Researcher: The target is a PadR family transcriptional regulator from Eubacteriales, and the binder is a nanobody.
Target sequence: MGNKSYFFSGITDILILAILCKHDSYVYEIVKFIKENSNGCLSISQNTVYAVTYKLVNEGKISEYSKLVGKKRTRIYYHIEDDGKKYYKNLLDSFQDAYNGVESILKVLKKRDVNESTCL
Starting binder sequence: QVQLVESGGGPVEAGGSLRLSCAASGRTDSIYSMAWFRQAPGKEREFLSVLYLETGRASIADSVKGRFTMSRDPAKITVYLQMNGLKPEDTAVYYCAAREYDPRRGRSSRSGGDDWGQGTQVTVSS

Predicted starting complex, target first:
Amino acid sequence: MGNKSYFFSGITDILILAILCKHDSYVYEIVKFIKENSNGCLSISQNTVYAVTYKLVNEGKISEYSKLVGKKRTRIYYHIEDDGKKYYKNLLDSFQDAYNGVESILKVLKKRDVNESTCL
Amino acid sequence: QVQLVESGGGPVEAGGSLRLSCAASGRTDSIYSMAWFRQAPGKEREFLSVLYLETGRASIADSVKGRFTMSRDPAKITVYLQMNGLKPEDTAVYYCAAREYDPRRGRSSRSGGDDWGQGTQVTVSS
């Protein structure tokens, strides 16, 4: 919700697809992995992961299947498809290009601030 | 193959409640999940919730969490969307969707073949 939610939309796709490139996974495992490995900087709810995986299944980027876990429990797993791998690589490249561009601009502006350190 | 009929929409005052229903008929034995979406005029279709029939697990989009709840009738393939604390921003056509297993693929596959209902209009006045 708000500005933070808007900026994280494309990042969520990248993170989910990156995980699924390594192994099939399920919603709770994805949520936990992102929280633990981002030093808490990225906290994506189970509901958001469900929404994004639903979209990615619709688009043919991933598939879902049920798997019996233990004697009576069923868990929904996701598997990345070839179209999903292609989409992930393009999306990650675009994100990296955007990040590098932003970083370059901020470095130019930071140099101006240092050279004008008497400005307040 | 599978027919979905939404009902329960209509006009409602802000702060009010509605309960939407989606009844599945036809070849329903392959359905493994049902979902609710909405589409306001000029906007993209927005995911609201999904319920997996085998596990009973349900989710709800963060934008409506605490106000909307998805549930099912255990005796039949009917799902509900309970909508409380309605706001004018909730005005939209609400759609039900169902996903089916394709046993030839060995896992669920999606390529635009979801079954969709006709939609039911919800109009929230202030």
């Amino acid at each position: 919700m708000g500005n933070k939610s808007y900026f994280f939309s494309g990042i969520t796709d990248i993170l989910i697809l990156a995980i699924l490139c390594k192994h099939d996974s399920y919603v709770y495992e994805i949520v936990k992995f992102i929280k633990e490995n981002s030093n808490g900087c990225l906290s994506i709810s189970q509901n958001t992961v469900y929404a994004v995986t639903y979209k990615l299944v619709n688009e043919g980027k991933i598939s879902e299947y049920s798997k019996l876990v233990g004697k009576k429990r069923t868990r929904i797993y996701y598997h990345i498809e070839d179209d999903g791998k292609k989409y992930y690589k393009n999306l990650l490249d675009s994100f990296q290009d955007a990040y590098n561009g932003v970083e370059s601009i901020l470095k130019v502006l930071k140099k101006r601030d240092v050279n004008e350190s008497t400005c307040l | 193959q599978v027919q979905l009929v939404e009902s329960g929409g209509g006009p409602v005052e802000a702060g009010g409640s509605l309960r939407l229903s989606c009844a599945a008929s036809g070849r329903t034995d392959s359905i493994y999940s049902m979902a609710w979406f909405r589409q306001a005029p000029g906007k993209e279709r927005e995911f609201l919730s999904v319920l997996y029939l085998e596990t009973g697990r349900a989710s709800i989009a963060d934008s409506v969490k605490g106000r909307f709840t998805m549930s099912r009738d255990p005796a039949k393939i009917t799902v509900y969307l309970q909508m409380n604390g309605l706001k004018p921003e909730d005005t939209a056509v609400y759609y039900c969707a169902a996903r089916e297993y394709d046993p030839r693929r060995g896992r669920s596959s999606r390529s635009g073949g979801d079954d969709w209902g006709q939609g039911t209009q919800v109009t929230v006045s202030s």
Every structure and effect discussed here is computed, not measured, and real binding may turn out differently. Trial 1 pairs R107->S with G112->V, both in CDR3. Would they strengthen how the binder grips the target?

Modeller: No, the pair is predicted to weaken the grip severely, so the starting design remains the parent. There, R107 hydrogen-bonds to target S63, lies against S63, Y65 and H79, and forms a salt bridge with E81. G112 only just reaches N58. With both mutations, the model finds no reliable placement for the binder. Serine is short and uncharged, so it cannot replace the salt bridge, which may be part of the loss; G112->V is not tested separately.

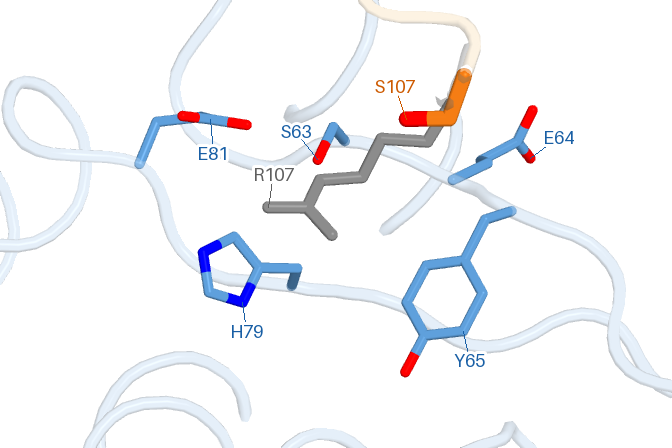
R107->S, with the old side chain in gray, the new one in orange and target residues S63, E64, Y65, H79 and E81 in blue. In every panel, a dashed line is a polar contact in that particular model; only those that persist from model to model count as bonds in the text.

Researcher: Trial 2 makes Y32->F in CDR1 and S108->Y in CDR3. Does this variant lose affinity for the target?

Modeller: No, it is predicted to gain affinity, and it becomes the parent. Y32 hydrogen-bonds to target E64 and rests against it. F32 gives up that hydrogen bond but touches Y65 and I76 as well as E64. At 108, the backbone hydrogen bond to E64 stays, and the new tyrosine side chain also lies against E64. The likely gain is more aromatic surface in contact, though the two mutations are not separated.

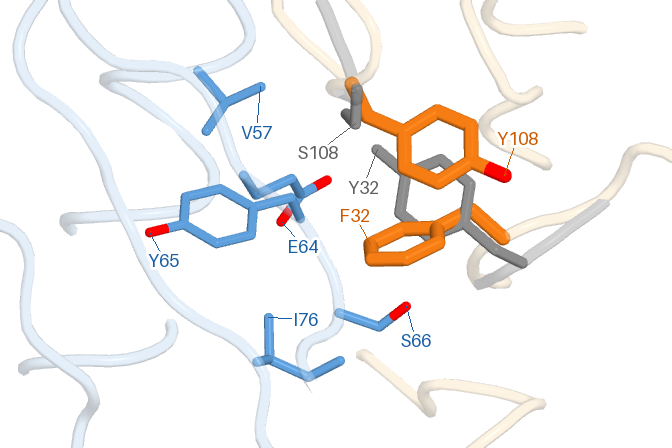
Y32->F and S108->Y, shown with target residues V57, E64, Y65, S66 and I76.

Researcher: Trial 3 puts R57->S in CDR2 together with S109->N in CDR3. We are trying to decide which designs to keep, so should this variant bind the target worse than the parent?

Modeller: No, it should bind better according to the prediction, and it is the new parent. Residue 57 sits at the edge of target Y50 and hardly meets it, whether arginine or serine. N109 takes over the backbone hydrogen bond to E64 that Y108 had made, while Y108 now reaches Y65. R107 loses its contact with S63. These shifts are mixed and explain the gain only in part.

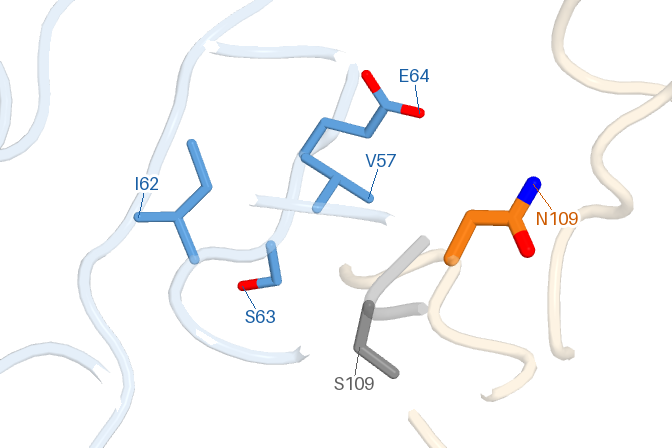
S109->N, shown with target residues V57, I62, S63 and E64.

Researcher: Trial 4 combines A35->I in CDR1 with Y52->W in CDR2. Would that strengthen the grip?

Modeller: No, a much weaker grip is predicted, and the parent stays. In the parent, A35 lies against target Y54, while Y52 contacts Y50 and I76 and hydrogen-bonds to E64 and Y78. The variant has no dependable pose. Both replacements are bulkier, so crowding is a plausible cause, but the trial cannot say at which position.

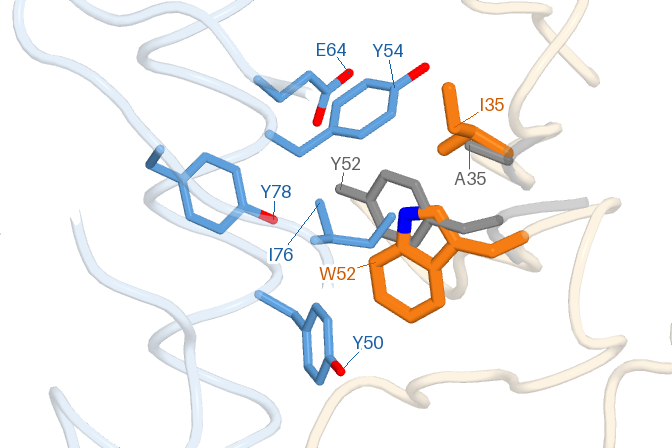
Y52->W and A35->I, with the variant laid onto the parent's pose near target residues Y50, Y54, E64, I76 and Y78.

Researcher: Trial 5 returns CDR1 to its original residue with F32->Y and adds Y108->P in CDR3. Does the variant lose affinity?

Modeller: Yes, a large loss of affinity is predicted, and the mutations are dropped. F32 had been lying against target E64, Y65 and I76, and Y108 against Y65 and H79. The model cannot place the variant with confidence. Since the starting design carried Y32, proline may be the heavier burden: it has no aromatic ring to offer Y65 and H79.

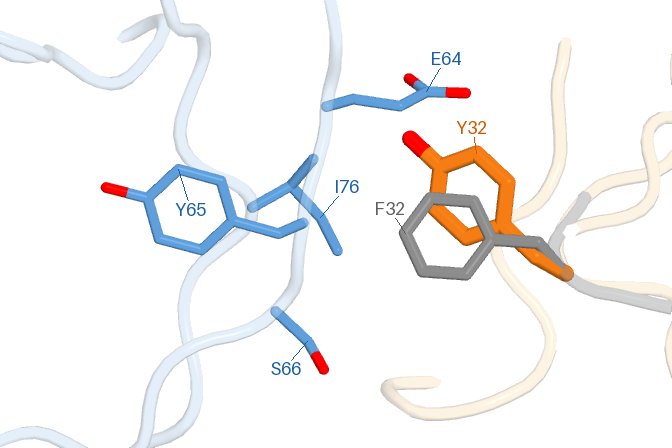
F32->Y, with the variant laid onto the parent's pose near target residues E64, Y65, S66 and I76.

Researcher: Trial 6 makes Y52->T in CDR2 and R110->T in CDR3. Should this variant bind worse than the parent?

Modeller: Yes, far worse by the prediction, so the parent is unchanged. Y52 is well used, touching target Y50 and I76 and hydrogen-bonding to E64 and Y78, whereas R110 only skirts E81. No trustworthy pose emerges for the variant. Threonine is too small to match tyrosine's reach, which probably matters here, although R110 changed too.

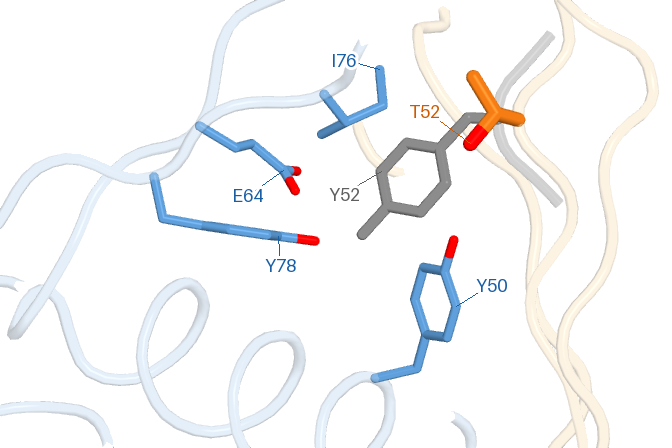
Y52->T, with the variant laid onto the parent's pose near target residues Y50, E64, I76 and Y78.

Researcher: Trial 7 brings V50->S in CDR2 and R99->F in CDR3. Would these mutations strengthen the grip?

Modeller: No, they are predicted to weaken it greatly, and the parent stands. V50 lies against target Y50 and Y54. R99 contacts Y54 and V57, hydrogen-bonds to the backbone of Y54 and forms a salt bridge with E64. The variant's placement is unreliable. Phenylalanine has no charge to pair with E64, a likely contributor alongside the loss of valine's greasy surface.

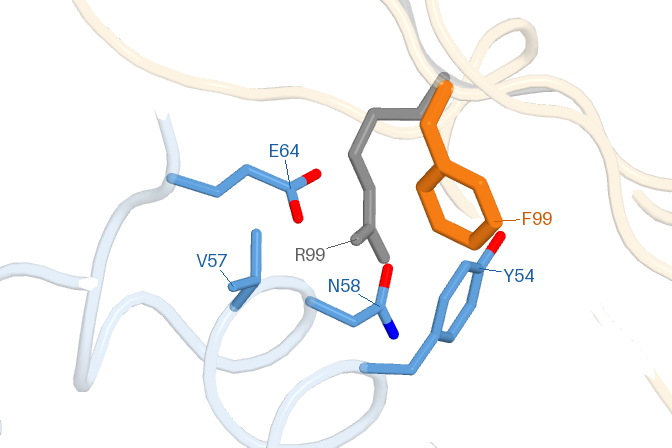
R99->F, with the variant laid onto the parent's pose near target residues Y54, V57, N58 and E64.

Researcher: Trial 8 has three mutations: V50->M and S57->G in CDR2, and D114->L in CDR3. Does the variant lose affinity?

Modeller: No, it is predicted to gain affinity, and all three are carried forward. M50 keeps contact with target Y54 but not Y50, and G57 still only grazes Y50. L114 gives up D114's hydrogen bond to Y54 and sits at the margin of Y54 and N58. Elsewhere, F32 adds contact with S66, S59 hydrogen-bonds to the backbone of N47, and E54 switches its hydrogen bond from S66 to T74, while D62 loses those to S45 and T48. Replacing a charge with a greasy side chain near Y54 may help, but no single mutation can take the credit.

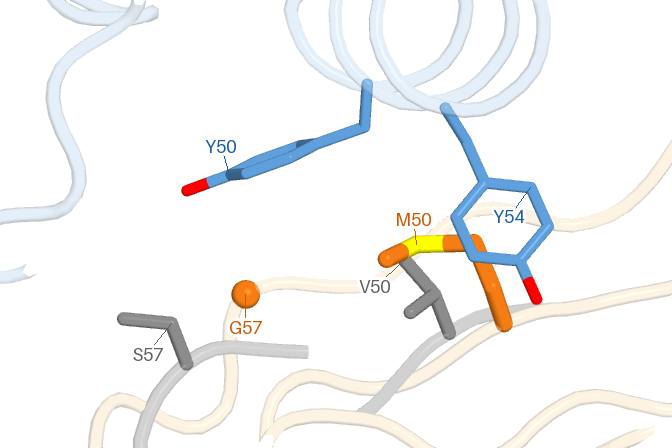
V50->M and S57->G, shown with target residues Y50 and Y54.

Researcher: Trial 9 tries F32->L in CDR1 and Y52->M in CDR2. Should this one bind worse than the parent?

Modeller: Yes, far worse is the prediction, and neither mutation is kept. F32 covers target E64, Y65, S66 and I76. Y52 touches Y50, E64 and I76 and hydrogen-bonds to E64 and Y78. With both replaced, the model has no firm pose. Leucine and methionine are greasy but not aromatic, and methionine lacks tyrosine's hydroxyl, so greasiness alone seems insufficient for this pair.

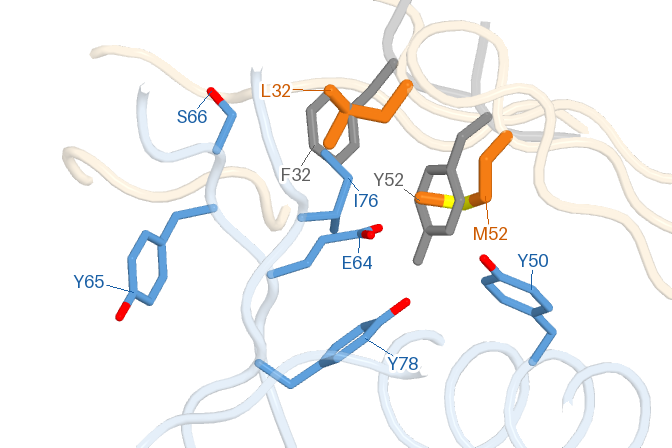
Y52->M and F32->L, shown with target residues Y50, E64, Y65, S66, I76 and Y78.

Researcher: Trial 10 stays within CDR3, with Y108->F and N109->T. Would it strengthen the grip?

Modeller: No, binding is predicted to stay roughly where it was, so the parent is retained. Y108 lies against target Y65 and H79 and hydrogen-bonds to H79. F108 loses both H79 contacts but meets S63 and Y65. T109 contacts E64 and hydrogen-bonds to it, while Y101 and R107 gain contacts with S66. The new contacts may offset the lost hydroxyl.

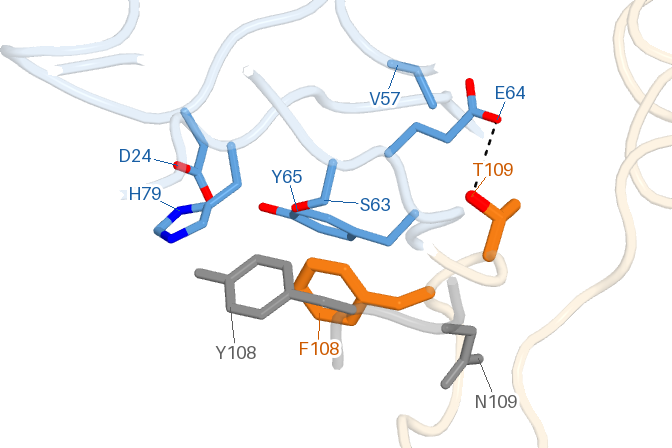
Y108->F and N109->T, shown with target residues D24, V57, S63, E64, Y65 and H79.

Researcher: Trial 11 keeps Y108->F but pairs it with R99->N, also in CDR3. Does the variant lose affinity?

Modeller: Yes, a heavy loss is predicted, and the parent stays. R99 now touches target V57, hydrogen-bonds to N58 and holds its salt bridge with E64. The variant gives no convincing pose. Because Y108->F was tolerated beside N109->T, suspicion falls on R99->N, which removes the positive charge facing E64. That remains an inference, since N109 differs between the two trials.

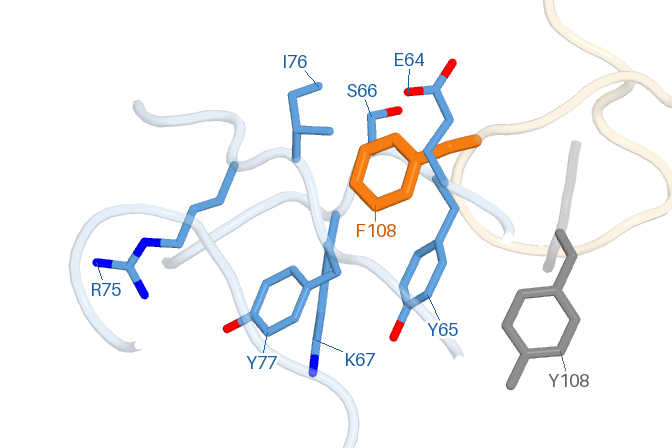
Y108->F, with the variant laid onto the parent's pose near target residues E64, Y65, S66, K67, R75, I76 and Y77.

Researcher: Trial 12 pairs F32->T in CDR1 with L114->N in CDR3. Should the variant bind worse than the parent?

Modeller: Yes, much worse, the model predicts, so the parent holds. T32 loses target Y65, S66 and I76 and has only a faint contact with E64. N114 remains at the fringe of Y54 and N58, as L114 was, and R99 gains contact with Y54. The clearest loss is at 32, where threonine is too small to replace the aromatic ring, but L114->N may also contribute.

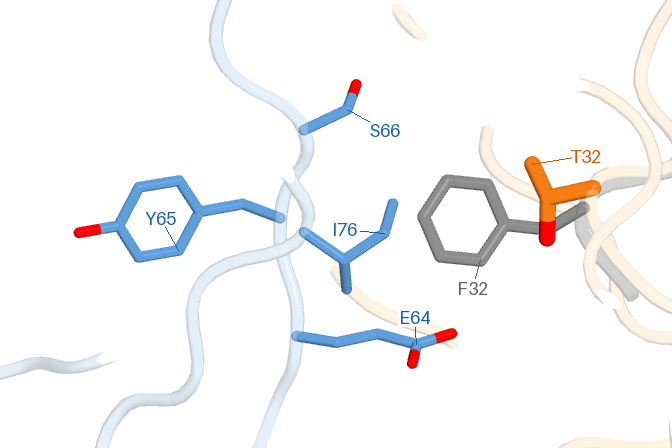
F32->T, shown with target residues E64, Y65, S66 and I76.

Researcher: Trial 13 makes M50->W in CDR2 and R107->N in CDR3. Would that strengthen the grip?

Modeller: No, a far weaker grip is predicted, and the parent is untouched. M50 lies against target Y54 and R107 against Y65. The variant cannot be placed reliably. Tryptophan may be too bulky at 50, while asparagine is shorter than arginine and uncharged; the trial does not divide the blame.

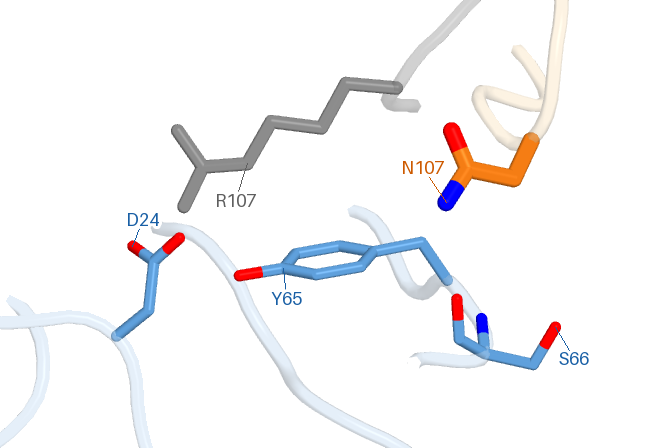
R107->N, with the variant laid onto the parent's pose near target residues D24, Y65 and S66.

Researcher: Trial 14 changes two CDR1 residues, F32->Y and A35->V. Does affinity suffer?

Modeller: Yes, affinity is predicted to drop sharply, and the parent remains. F32 covers target E64, Y65, S66 and I76, and A35 sits against Y54. The model loses confidence in the pose. The starting design managed with Y32, so the extra bulk of V35 near Y54 is a reasonable suspect, not a proven one.

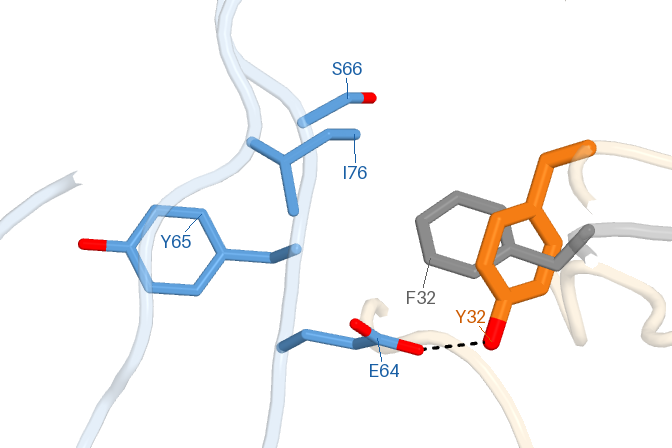
F32->Y, shown with target residues E64, Y65, S66 and I76.

Researcher: Trial 15 combines G57->W in CDR2 with Y108->L and L114->Q in CDR3. Should it bind worse than the parent?

Modeller: Yes, far worse by the prediction, and none of the three is kept. L108 loses target Y65 and H79 and finds no lasting contact. W57 merely brushes Q46 and Y50. Q114 does hydrogen-bond to Y54, yet S59 loses its hydrogen bonds to N47 and its contact with A51. Leucine's lack of an aromatic ring may matter at 108, but three mutations are entangled here.

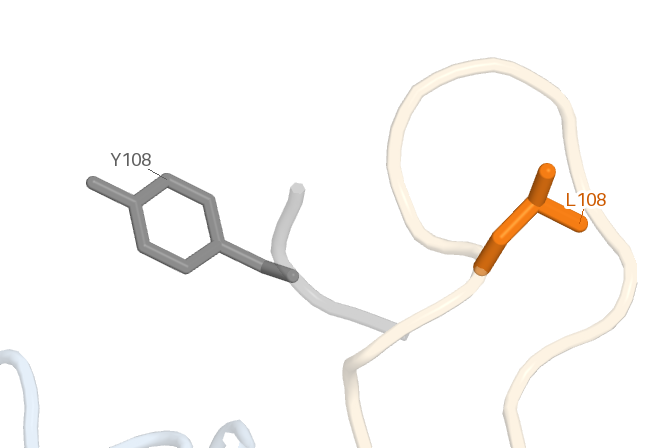
Y108->L, with the old binder laid onto the new pose and no target residue close enough to be drawn.

Researcher: Trial 16 makes Y52->H in CDR2 and R99->S in CDR3. Would the grip improve?

Modeller: No, it is predicted to become much weaker, and the parent stays. H52 still touches target Y50 and I76 and hydrogen-bonds to E64, but the hydrogen bond to Y78 is gone. S99 hydrogen-bonds to E64 yet loses V57, N58 and the salt bridge. S33 and M50 pick up contacts with Y54 and Y50. Serine's missing charge probably hurts, though H52 could share the cause.

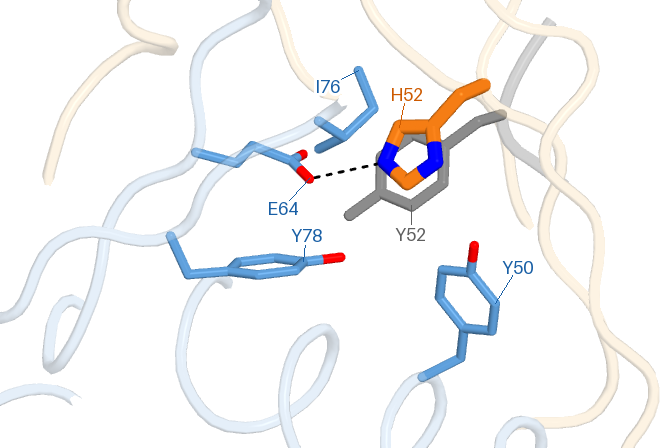
Y52->H, shown with target residues Y50, E64, I76 and Y78.

Researcher: Trial 17 joins F32->V in CDR1 with A58->P in CDR2. Does the variant lose affinity?

Modeller: Yes, a large loss is predicted, and the parent is kept. V32 barely meets target E64 and no longer reaches Y65, S66 or I76. P58 loses A58's marginal contacts with N47 and Y50, and S59 comes away from A51. Valine's smaller, non-aromatic side chain may explain the gap at 32, while proline's share is unresolved.

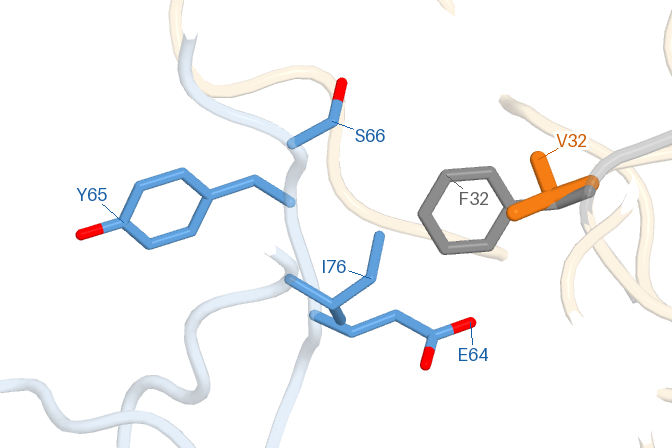
F32->V, shown with target residues E64, Y65, S66 and I76.

Researcher: Which design is the overall best, and how does it compare with the start?

Modeller: It is the parent formed in trial 8, predicted to bind far more strongly than the starting design. It carries Y32->F, V50->M, R57->G, S108->Y, S109->N and D114->L.
Final binder sequence: QVQLVESGGGPVEAGGSLRLSCAASGRTDSIFSMAWFRQAPGKEREFLSMLYLETGGASIADSVKGRFTMSRDPAKITVYLQMNGLKPEDTAVYYCAAREYDPRRGRYNRSGGLDWGQGTQVTVSS

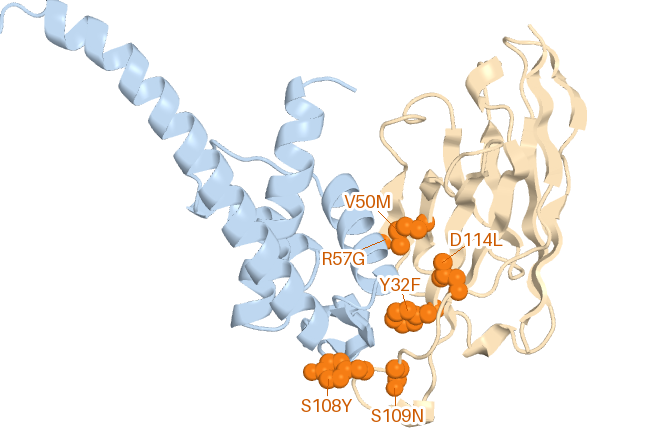
The whole final complex, with the target in pale blue, the binder in pale orange and side chains that differ from the start as orange spheres.

Researcher: What does this target want from a binder?

Modeller: The predictions favor an aromatic residue at 32, lying across target E64, Y65, S66 and I76. Phenylalanine is the best found; leucine, threonine and valine all appear in failed pairs. They also favor keeping Y52, which combines contact with Y50, E64 and I76 with hydrogen bonds to E64 and Y78. Tryptophan, threonine, methionine and histidine each fail there, always with a partner mutation.

In CDR3, R99 suits the negative charge of E64, and every variant that removes it does badly. An aromatic residue at 108 suits Y65; tyrosine also reaches H79, but phenylalanine can be level. Arginine is the safer choice at 107, since serine and asparagine both sit in failed pairs.

Near Y54, the predictions favor a small residue at 35, a mid-sized greasy one at 50 and leucine at 114. At 57, losing arginine accompanies both later gains, so a small residue looks suitable.

What to avoid is extra bulk at 35, tryptophan at 50 or 57, and proline at 108. Those warnings are tentative, because every trial changed more than one residue.